How does a small helical protein take hold of a surface that is oily and charged at once? At this site on a glyoxalase/fosfomycin resistance/dioxygenase domain-containing protein from Bacillaceae, two tryptophans lie between acidic residues along a stretch of strand, beside asparagine-rich loop. Aromatic rings favor being covered, while polar groups need new partners if they lose their water.

The target sequence is MLDRKYLQVNLEWRFLQMKLVFLFYPVKDLHRSLAFYKKLGMEEDWWADKDTVALNIPGSDVKLMLEKDESEEKLTPGGMFLINSVEQFYRKHKEDFHFVIEPCDVPPGRYAAFEDESGKTVRVVDGTKNNNFFNC

The starting 69-residue minibinder is MKKFSEEFLKELEELAKDGSGAFYNLLYKVENGKEYTDEEILEFLERQRKYYSGKDIEEVFKFYKKYLQ

Predicted complex (target, then binder):
Amino acid sequence: MLDRKYLQVNLEWRFLQMKLVFLFYPVKDLHRSLAFYKKLGMEEDWWADKDTVALNIPGSDVKLMLEKDESEEKLTPGGMFLINSVEQFYRKHKEDFHFVIEPCDVPPGRYAAFEDESGKTVRVVDGTKNNNFFNC
Amino acid sequence: MKKFSEEFLKELEELAKDGSGAFYNLLYKVENGKEYTDEEILEFLERQRKYYSGKDIEEVFKFYKKYLQ
């Protein structure tokens, strides 16, 4: 039996628009990985910097994002979700979630990451600095 | 169609090195040895507007146009 307060919070979450925009894949050797995915038919869409590239996936609006990660503390792969405002999300939920990356600047806007109940990283981003970034 | 000068490529490499993704996209486009018209590059940069803040991409346009004239 669910508590009434818990049900009300879940309904509010149901109206949060979350759109999968990137599959984030950290890789040890970016140029070798890029060559691999190009053989599968993907193509460069844009470079966020020299270490980060988004690839078009044929037939999908979701992009594969490769990022060079040579560190011994490997980044985890996962989805990156577009939401309306990372700052509002953080202010509302910073006491609820374990944020491993607090809101920070990225080219389209703000970015944050937090852990789910199993320890997996959930990544959120917004377009508050460039409204057109995710329109395509 | 034109090949880019050594001065153009060296300055672009330095601008891209300091972390601007907008400059790096231009470097990646042009370092492959292919010849492009100015119109092809300007059209490419226009499409890049959706990925970068207006200020960042305008600096790349300004840089490229310096080498047009």

All structures and binding outcomes here are computational estimates, and none has been measured.

At the start, the binder's second helix presents Tyr24, Asn25 and Tyr28 to the target's Trp47 and its surroundings. Binder Lys50 and Tyr51, on the third helix, and Tyr52, in the following loop, reach the strand and the target's loop near Asn130. Both chains have a Lys50. Mutations always refer to the binder, and each mutant is made from, and compared with, the running best.

## Two neighboring tyrosines

What happens with p.Tyr51Pro/p.Tyr52Phe? The mutant is a poorer predicted binder, and the model cannot place it reliably. Tyr51 had hydrogen-bonded to target Asp45 and rested against Trp46 and Phe133, while Tyr52 bonded to the backbone of target Trp47. Both hydroxyls are gone, and proline may distort the helix, but the two effects cannot be separated.

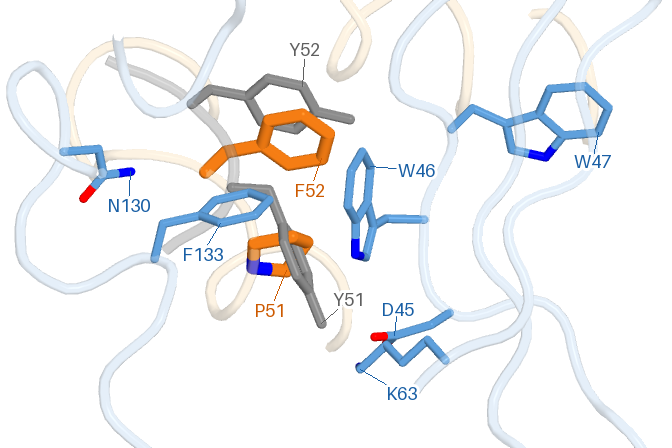
The p.Tyr51Pro/p.Tyr52Phe site with target Asp45, Trp46, Trp47, Asn130 and Phe133, showing old side chains in gray, new ones in orange and target residues in blue. Dashes in these pictures mark polar contacts in a single prediction; the text follows the consensus of the predictions, so the two can differ.

## Isoleucine in the loop

How does p.Tyr52Ile fare alone? Predicted affinity is essentially unchanged. Tyrosine's hydrogen bonds to target Trp47 and Asn130 disappear, and isoleucine makes no consistent contact in their place. Those bonds seem dispensable in the starting design, but with nothing gained, tyrosine stays.

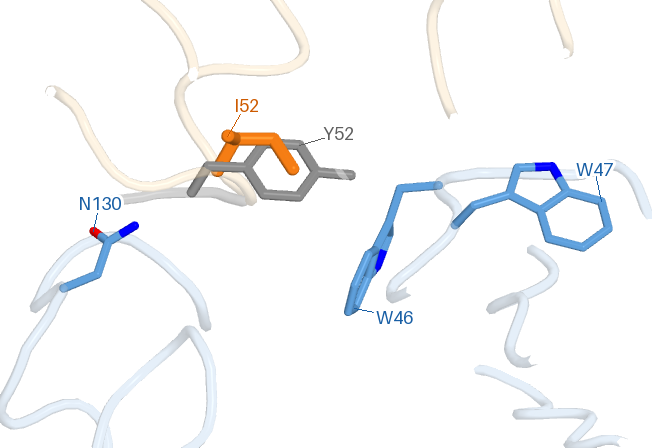
The p.Tyr52Ile site with target Trp46, Trp47 and Asn130.

## Aspartate and methionine

What about p.Lys50Asp/p.Tyr52Met? This pair is predicted to diminish binding, leaving no dependable arrangement of the complex. Binder Lys50 had lain against target Asn132 and Cys136, its backbone bonded to Asn130. Aspartate is shorter and brings negative charge toward an already acidic site. That is a plausible cost, although the loss of Tyr52 may contribute too.

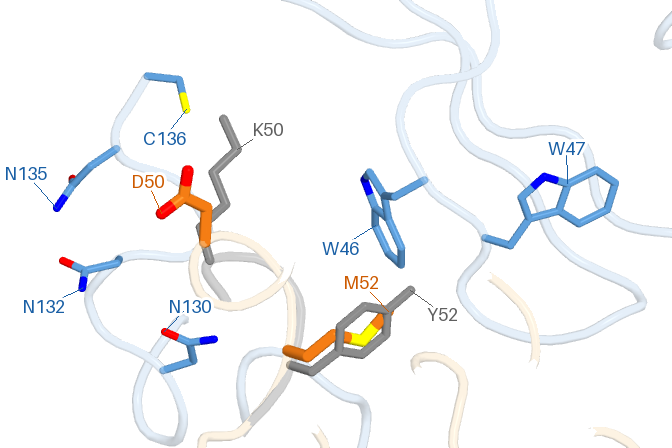
The p.Lys50Asp/p.Tyr52Met mutant laid onto the earlier design's pose, with target Trp46, Trp47, Asn130, Asn132, Asn135 and Cys136.

## Threonine and histidine

Where does p.Asn25Thr/p.Tyr51His lead? Predicted affinity rises, and this mutant becomes the running best. Thr25 preserves asparagine's hydrogen bond to the backbone of target Trp47, with less packing. His51 gives up target Asp45 and bonds to Trp46 instead, still touching Trp46 and Phe133, while binder Tyr52 loses its bond to Asn130. Compact polar side chains may fit the strand more comfortably, though neither mutation can claim the gain alone.

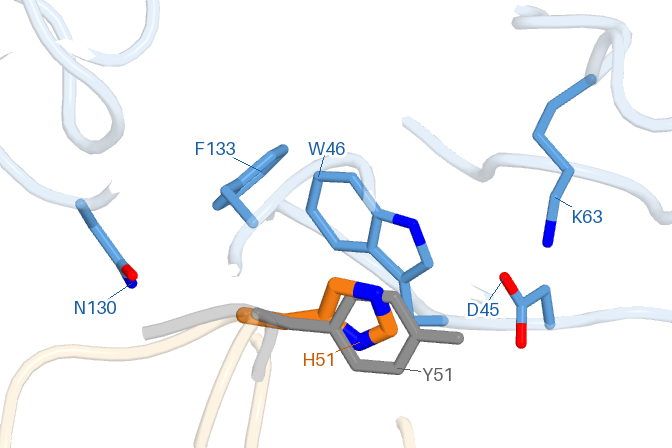
The p.Tyr51His mutation with target Asp45, Trp46, Asn130 and Phe133.

## Lysine at position 48

What does p.Gln48Lys do? The mutant comes out level in the prediction, so it is not retained. On the third helix, Gln48 bonds to the backbone of target Asp45. Lysine keeps that bond and adds a salt bridge to the same residue. The cost of taking water from two charges may offset their attraction.

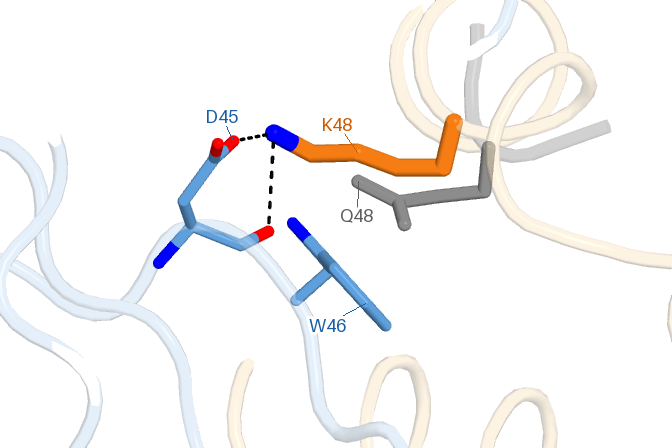
The p.Gln48Lys site with target Asp45 and Trp46.

## Valine at position 24

How does the interface respond to p.Tyr24Val? The mutant is a better predicted binder and takes over as the running best. In the preceding design, Tyr24 lies against target Trp47; valine touches both Trp47 and target Lys50. A small hydrophobic group may nestle between the tryptophan ring and lysine's hydrocarbon stem more easily than a large ring can.

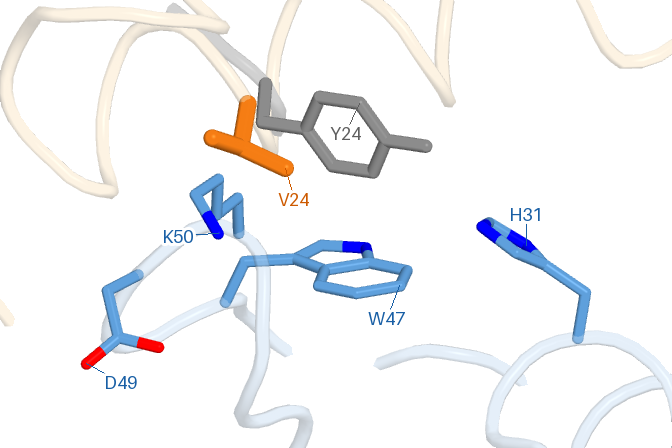
The p.Tyr24Val site with target His31, Trp47, Asp49 and Lys50.

## Positions 28 and 52

What follows from p.Tyr28Gln/p.Tyr52Lys? Predicted affinity falls sharply, and no trustworthy binding mode emerges. Tyr28 had covered target Glu44 and Trp47, while Tyr52 now leaned on Trp46 and bonded to the Trp47 backbone. Replacing both rings with flexible polar chains may strip too much cover from the tryptophans at once. It does not show that either tyrosine is individually essential.

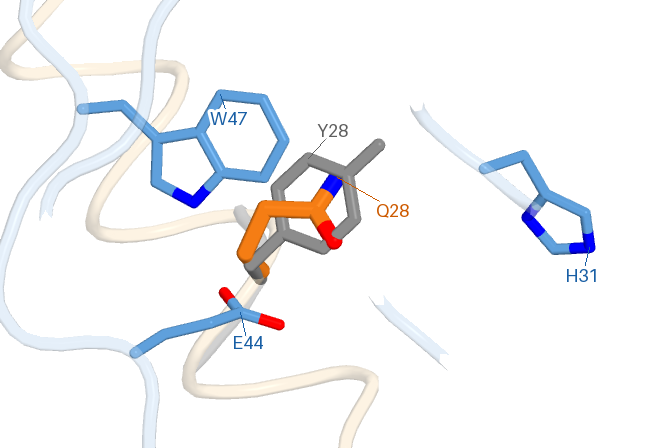
The p.Tyr28Gln mutation with target His31, Glu44 and Trp47.

## Methionine and lysine

How does p.Thr25Met/p.His51Lys compare? It comes out behind in the prediction. Met25 cannot reproduce threonine's hydrogen bond and only grazes target Trp47. Lys51 trades histidine's packing on Trp46 and Phe133 for hydrogen bonds to the strand and a salt bridge with Asp45. Meanwhile, binder Gln48 and Lys50 lose their bonds to the backbones of target Asp45 and Asn135. The new polar contacts apparently fail to repay these losses.

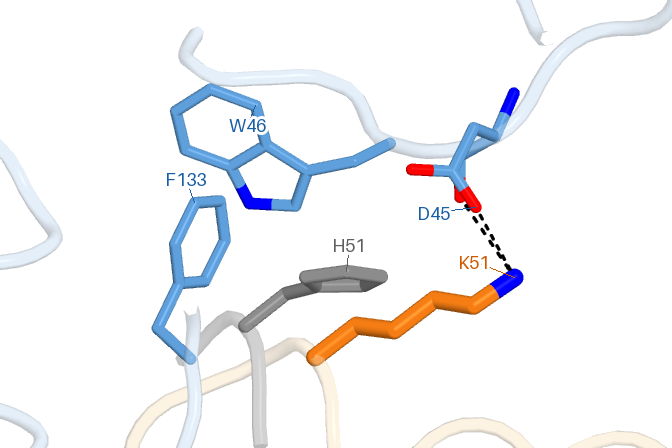
The p.His51Lys mutation with target Asp45, Trp46 and Phe133.

## Two aliphatic side chains

What is the effect of p.His51Met/p.Tyr52Leu? The result is a much poorer predicted binder, with no convincing docked position. Both original rings had contacted target Trp46, and Tyr52 also bonded to the strand backbone. Methionine and leucine offer hydrophobic surface without flat faces or hydrogen-bond donors, suggesting that oiliness alone does not satisfy this patch.

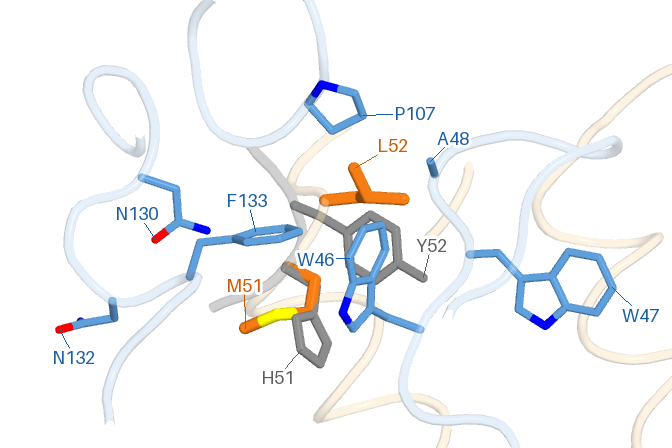
The p.His51Met/p.Tyr52Leu site with target Trp46, Trp47, Asn130 and Phe133.

## Positions 21 and 24

What do we get from p.Gly21Ala/p.Val24Thr? Predicted affinity drops. On the second helix, Gly21 only brushed target Trp47, Ala48 and Asp49, whereas alanine settles against Trp47. Thr24 keeps Trp47 but loses target Lys50. Elsewhere, binder Lys34 pairs with target Glu43 and binder His51 bonds to Trp46, but binder Tyr52 slips off Trp46. The added methyl may shift the helix, or the hydroxyl may suit valine's niche poorly.

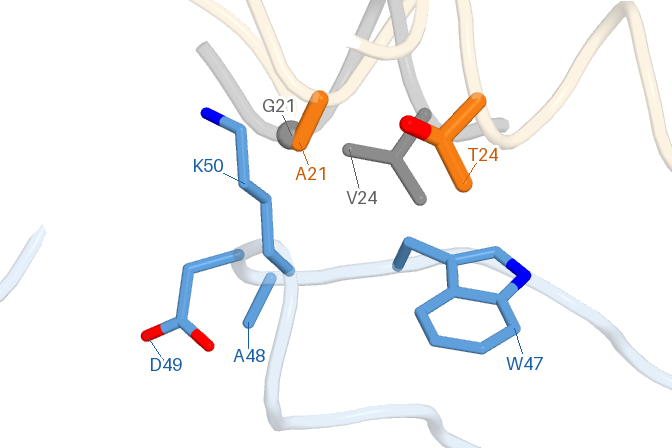
The p.Gly21Ala/p.Val24Thr site with target Trp47, Ala48, Asp49 and Lys50.

## Positions 50 and 51

How does p.Lys50Ala/p.His51Ser turn out? It falls far behind in the prediction, and its placement becomes uncertain. Binder Lys50 had bonded to target Asn130 and the backbone of Asn135, and His51 had rested on Trp46 and Phe133. Shortening both side chains probably weakens the link to the target's loop and strand together.

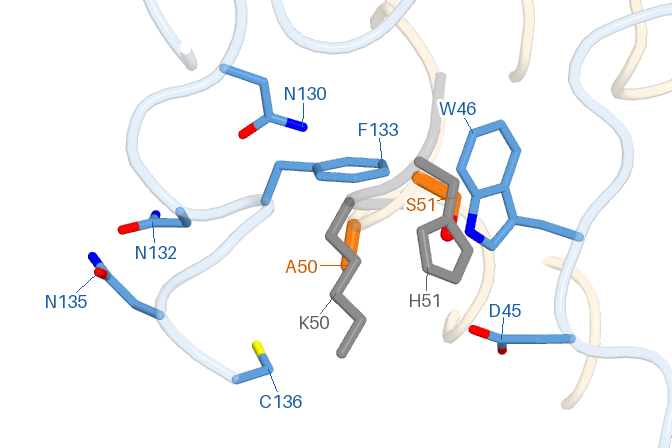
The p.Lys50Ala/p.His51Ser site with target Asp45, Trp46, Asn130, Asn132, Phe133, Asn135 and Cys136.

## Valine at position 25

What does p.Thr25Val change? It is predicted to diminish binding greatly. Valine has nearly threonine's shape, with a methyl replacing the hydroxyl. It touches target Trp47 but cannot bond to its backbone. Binder Lys50 also loses target Asn135, and binder Tyr52 leaves Trp46. Because this is a lone mutation, it strongly suggests that the hydrogen bond from position 25 helps align the wider interface.

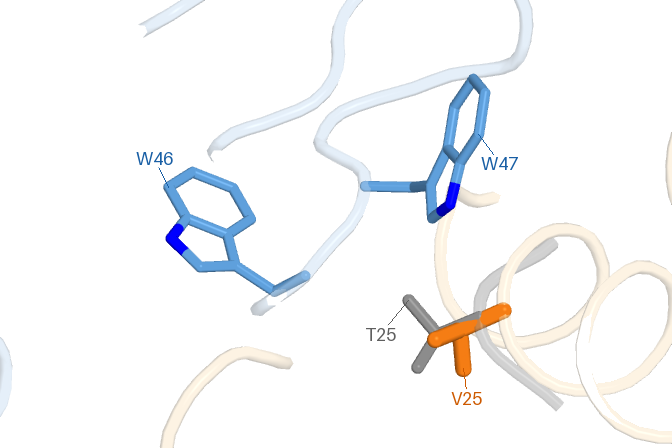
The p.Thr25Val site with target Trp46 and Trp47.

## Positions 28 and 48

What comes of p.Tyr28Ser/p.Gln48Lys? Together they are predicted to boost binding, and both enter the running best. Ser28 replaces tyrosine's packing on target Glu44 and Trp47 with a hydrogen bond to Glu44. Lys48 again holds the backbone of target Asp45 and adds a salt bridge. Each acid now has a suitable polar partner. Lysine alone made no clear difference earlier, which hints at a role for serine, but that was in another background and serine is never tested alone.

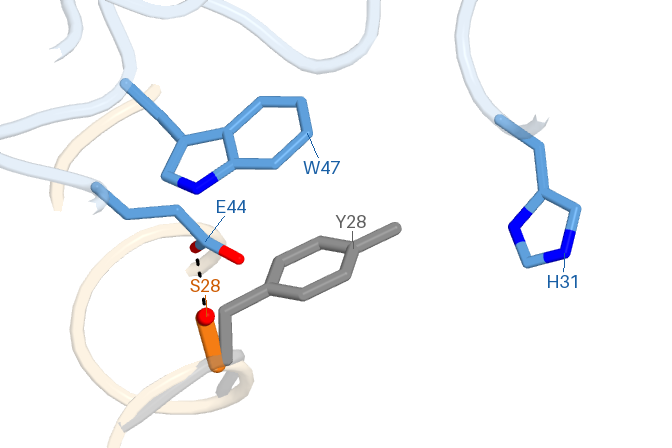
The p.Tyr28Ser mutation with target His31, Glu44 and Trp47.

## Threonine at position 51

Where does p.His51Thr leave us? The mutant is a poorer predicted binder. Histidine here touches target Trp46, while threonine touches both Trp46 and Phe133, so the contacts do not explain the decline. Perhaps a flat ring fits better, or threonine's branched side chain sits less well in the helix.

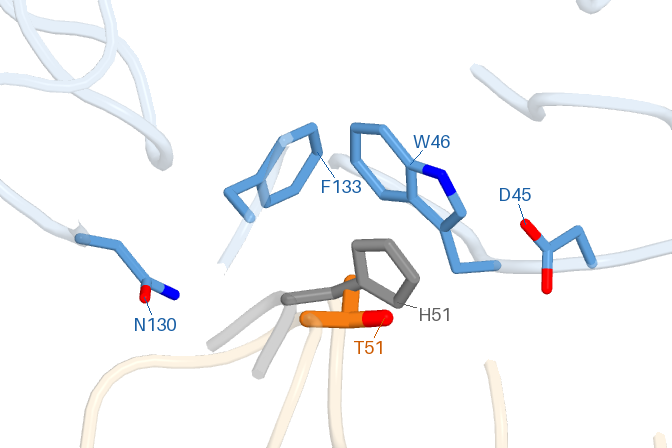
The p.His51Thr site with target Asp45, Trp46, Asn130 and Phe133.

## The first and fourth helices

What happens with p.Glu13Lys/p.Lys65Tyr? Predicted affinity holds about steady, and neither mutation is kept. Position 13 on the first helix and position 65 on the fourth make no lasting contact with the target before or after, which probably explains the indifference.

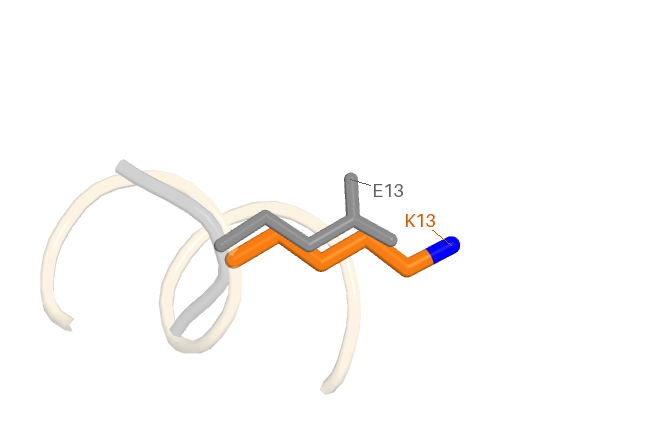
The p.Glu13Lys mutation, with no target residue close enough to be drawn.

## Tryptophan at position 24

And how does p.Val24Trp fare? It comes out behind in the prediction, so valine stays. Tryptophan meets the same target residues, Trp47 and Lys50, so its partners alone offer no explanation. Since valine also outperformed tyrosine here, bulk is a likely liability.

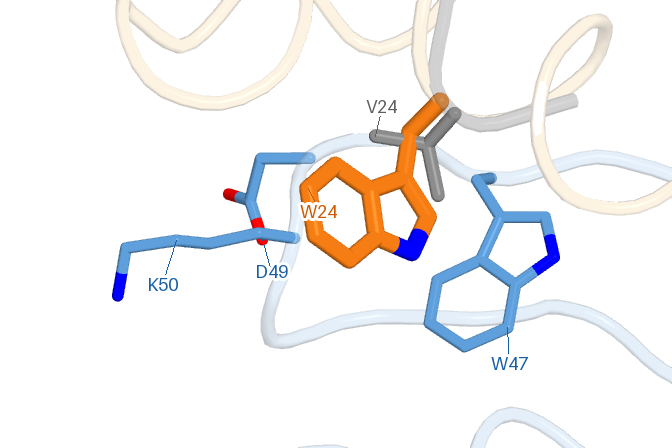
The p.Val24Trp site with target Trp47, Asp49 and Lys50.

## What the target asks of a binder

The overall best carries p.Tyr24Val/p.Asn25Thr/p.Tyr28Ser/p.Gln48Lys/p.Tyr51His. It is a far better predicted binder than the starting design, with a confidently modelled interface.

Its sequence is MKKFSEEFLKELEELAKDGSGAFVTLLSKVENGKEYTDEEILEFLERKRKHYSGKDIEEVFKFYKKYLQ

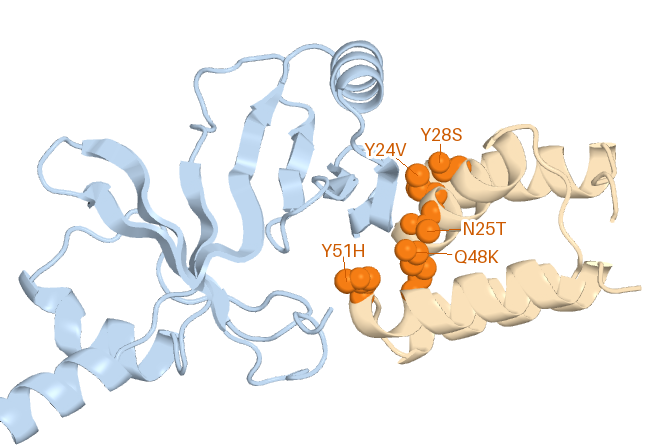
The final complex, with the target in pale blue, the binder in pale orange and side chains that differ from the start as orange spheres.

The predictions favor compact side chains on the binder's second helix: a small hydrophobe at 24 against target Trp47 and Lys50, and a hydrogen-bonding residue such as threonine at 25 for the Trp47 backbone. Serine at 28 and lysine at 48, supported as a pair, serve target Glu44 and Asp45.

Across the interface, they favor histidine at 51 against target Trp46, beside a lysine at 50 that reaches the loop at Asn130 and Asn135. The case for that lysine rests only on double mutants. Tyr52 adds cover for Trp46 and a bond to the Trp47 backbone, although isoleucine is tolerated in the starting design.

The predictions discourage large rings at 24, nonpolar replacements at 25, threonine at 51, and changing 51 together with either neighbor in the ways tried here. Above all, they favor a close fit around the two tryptophans that keeps the hydrogen bond from position 25 to the strand backbone.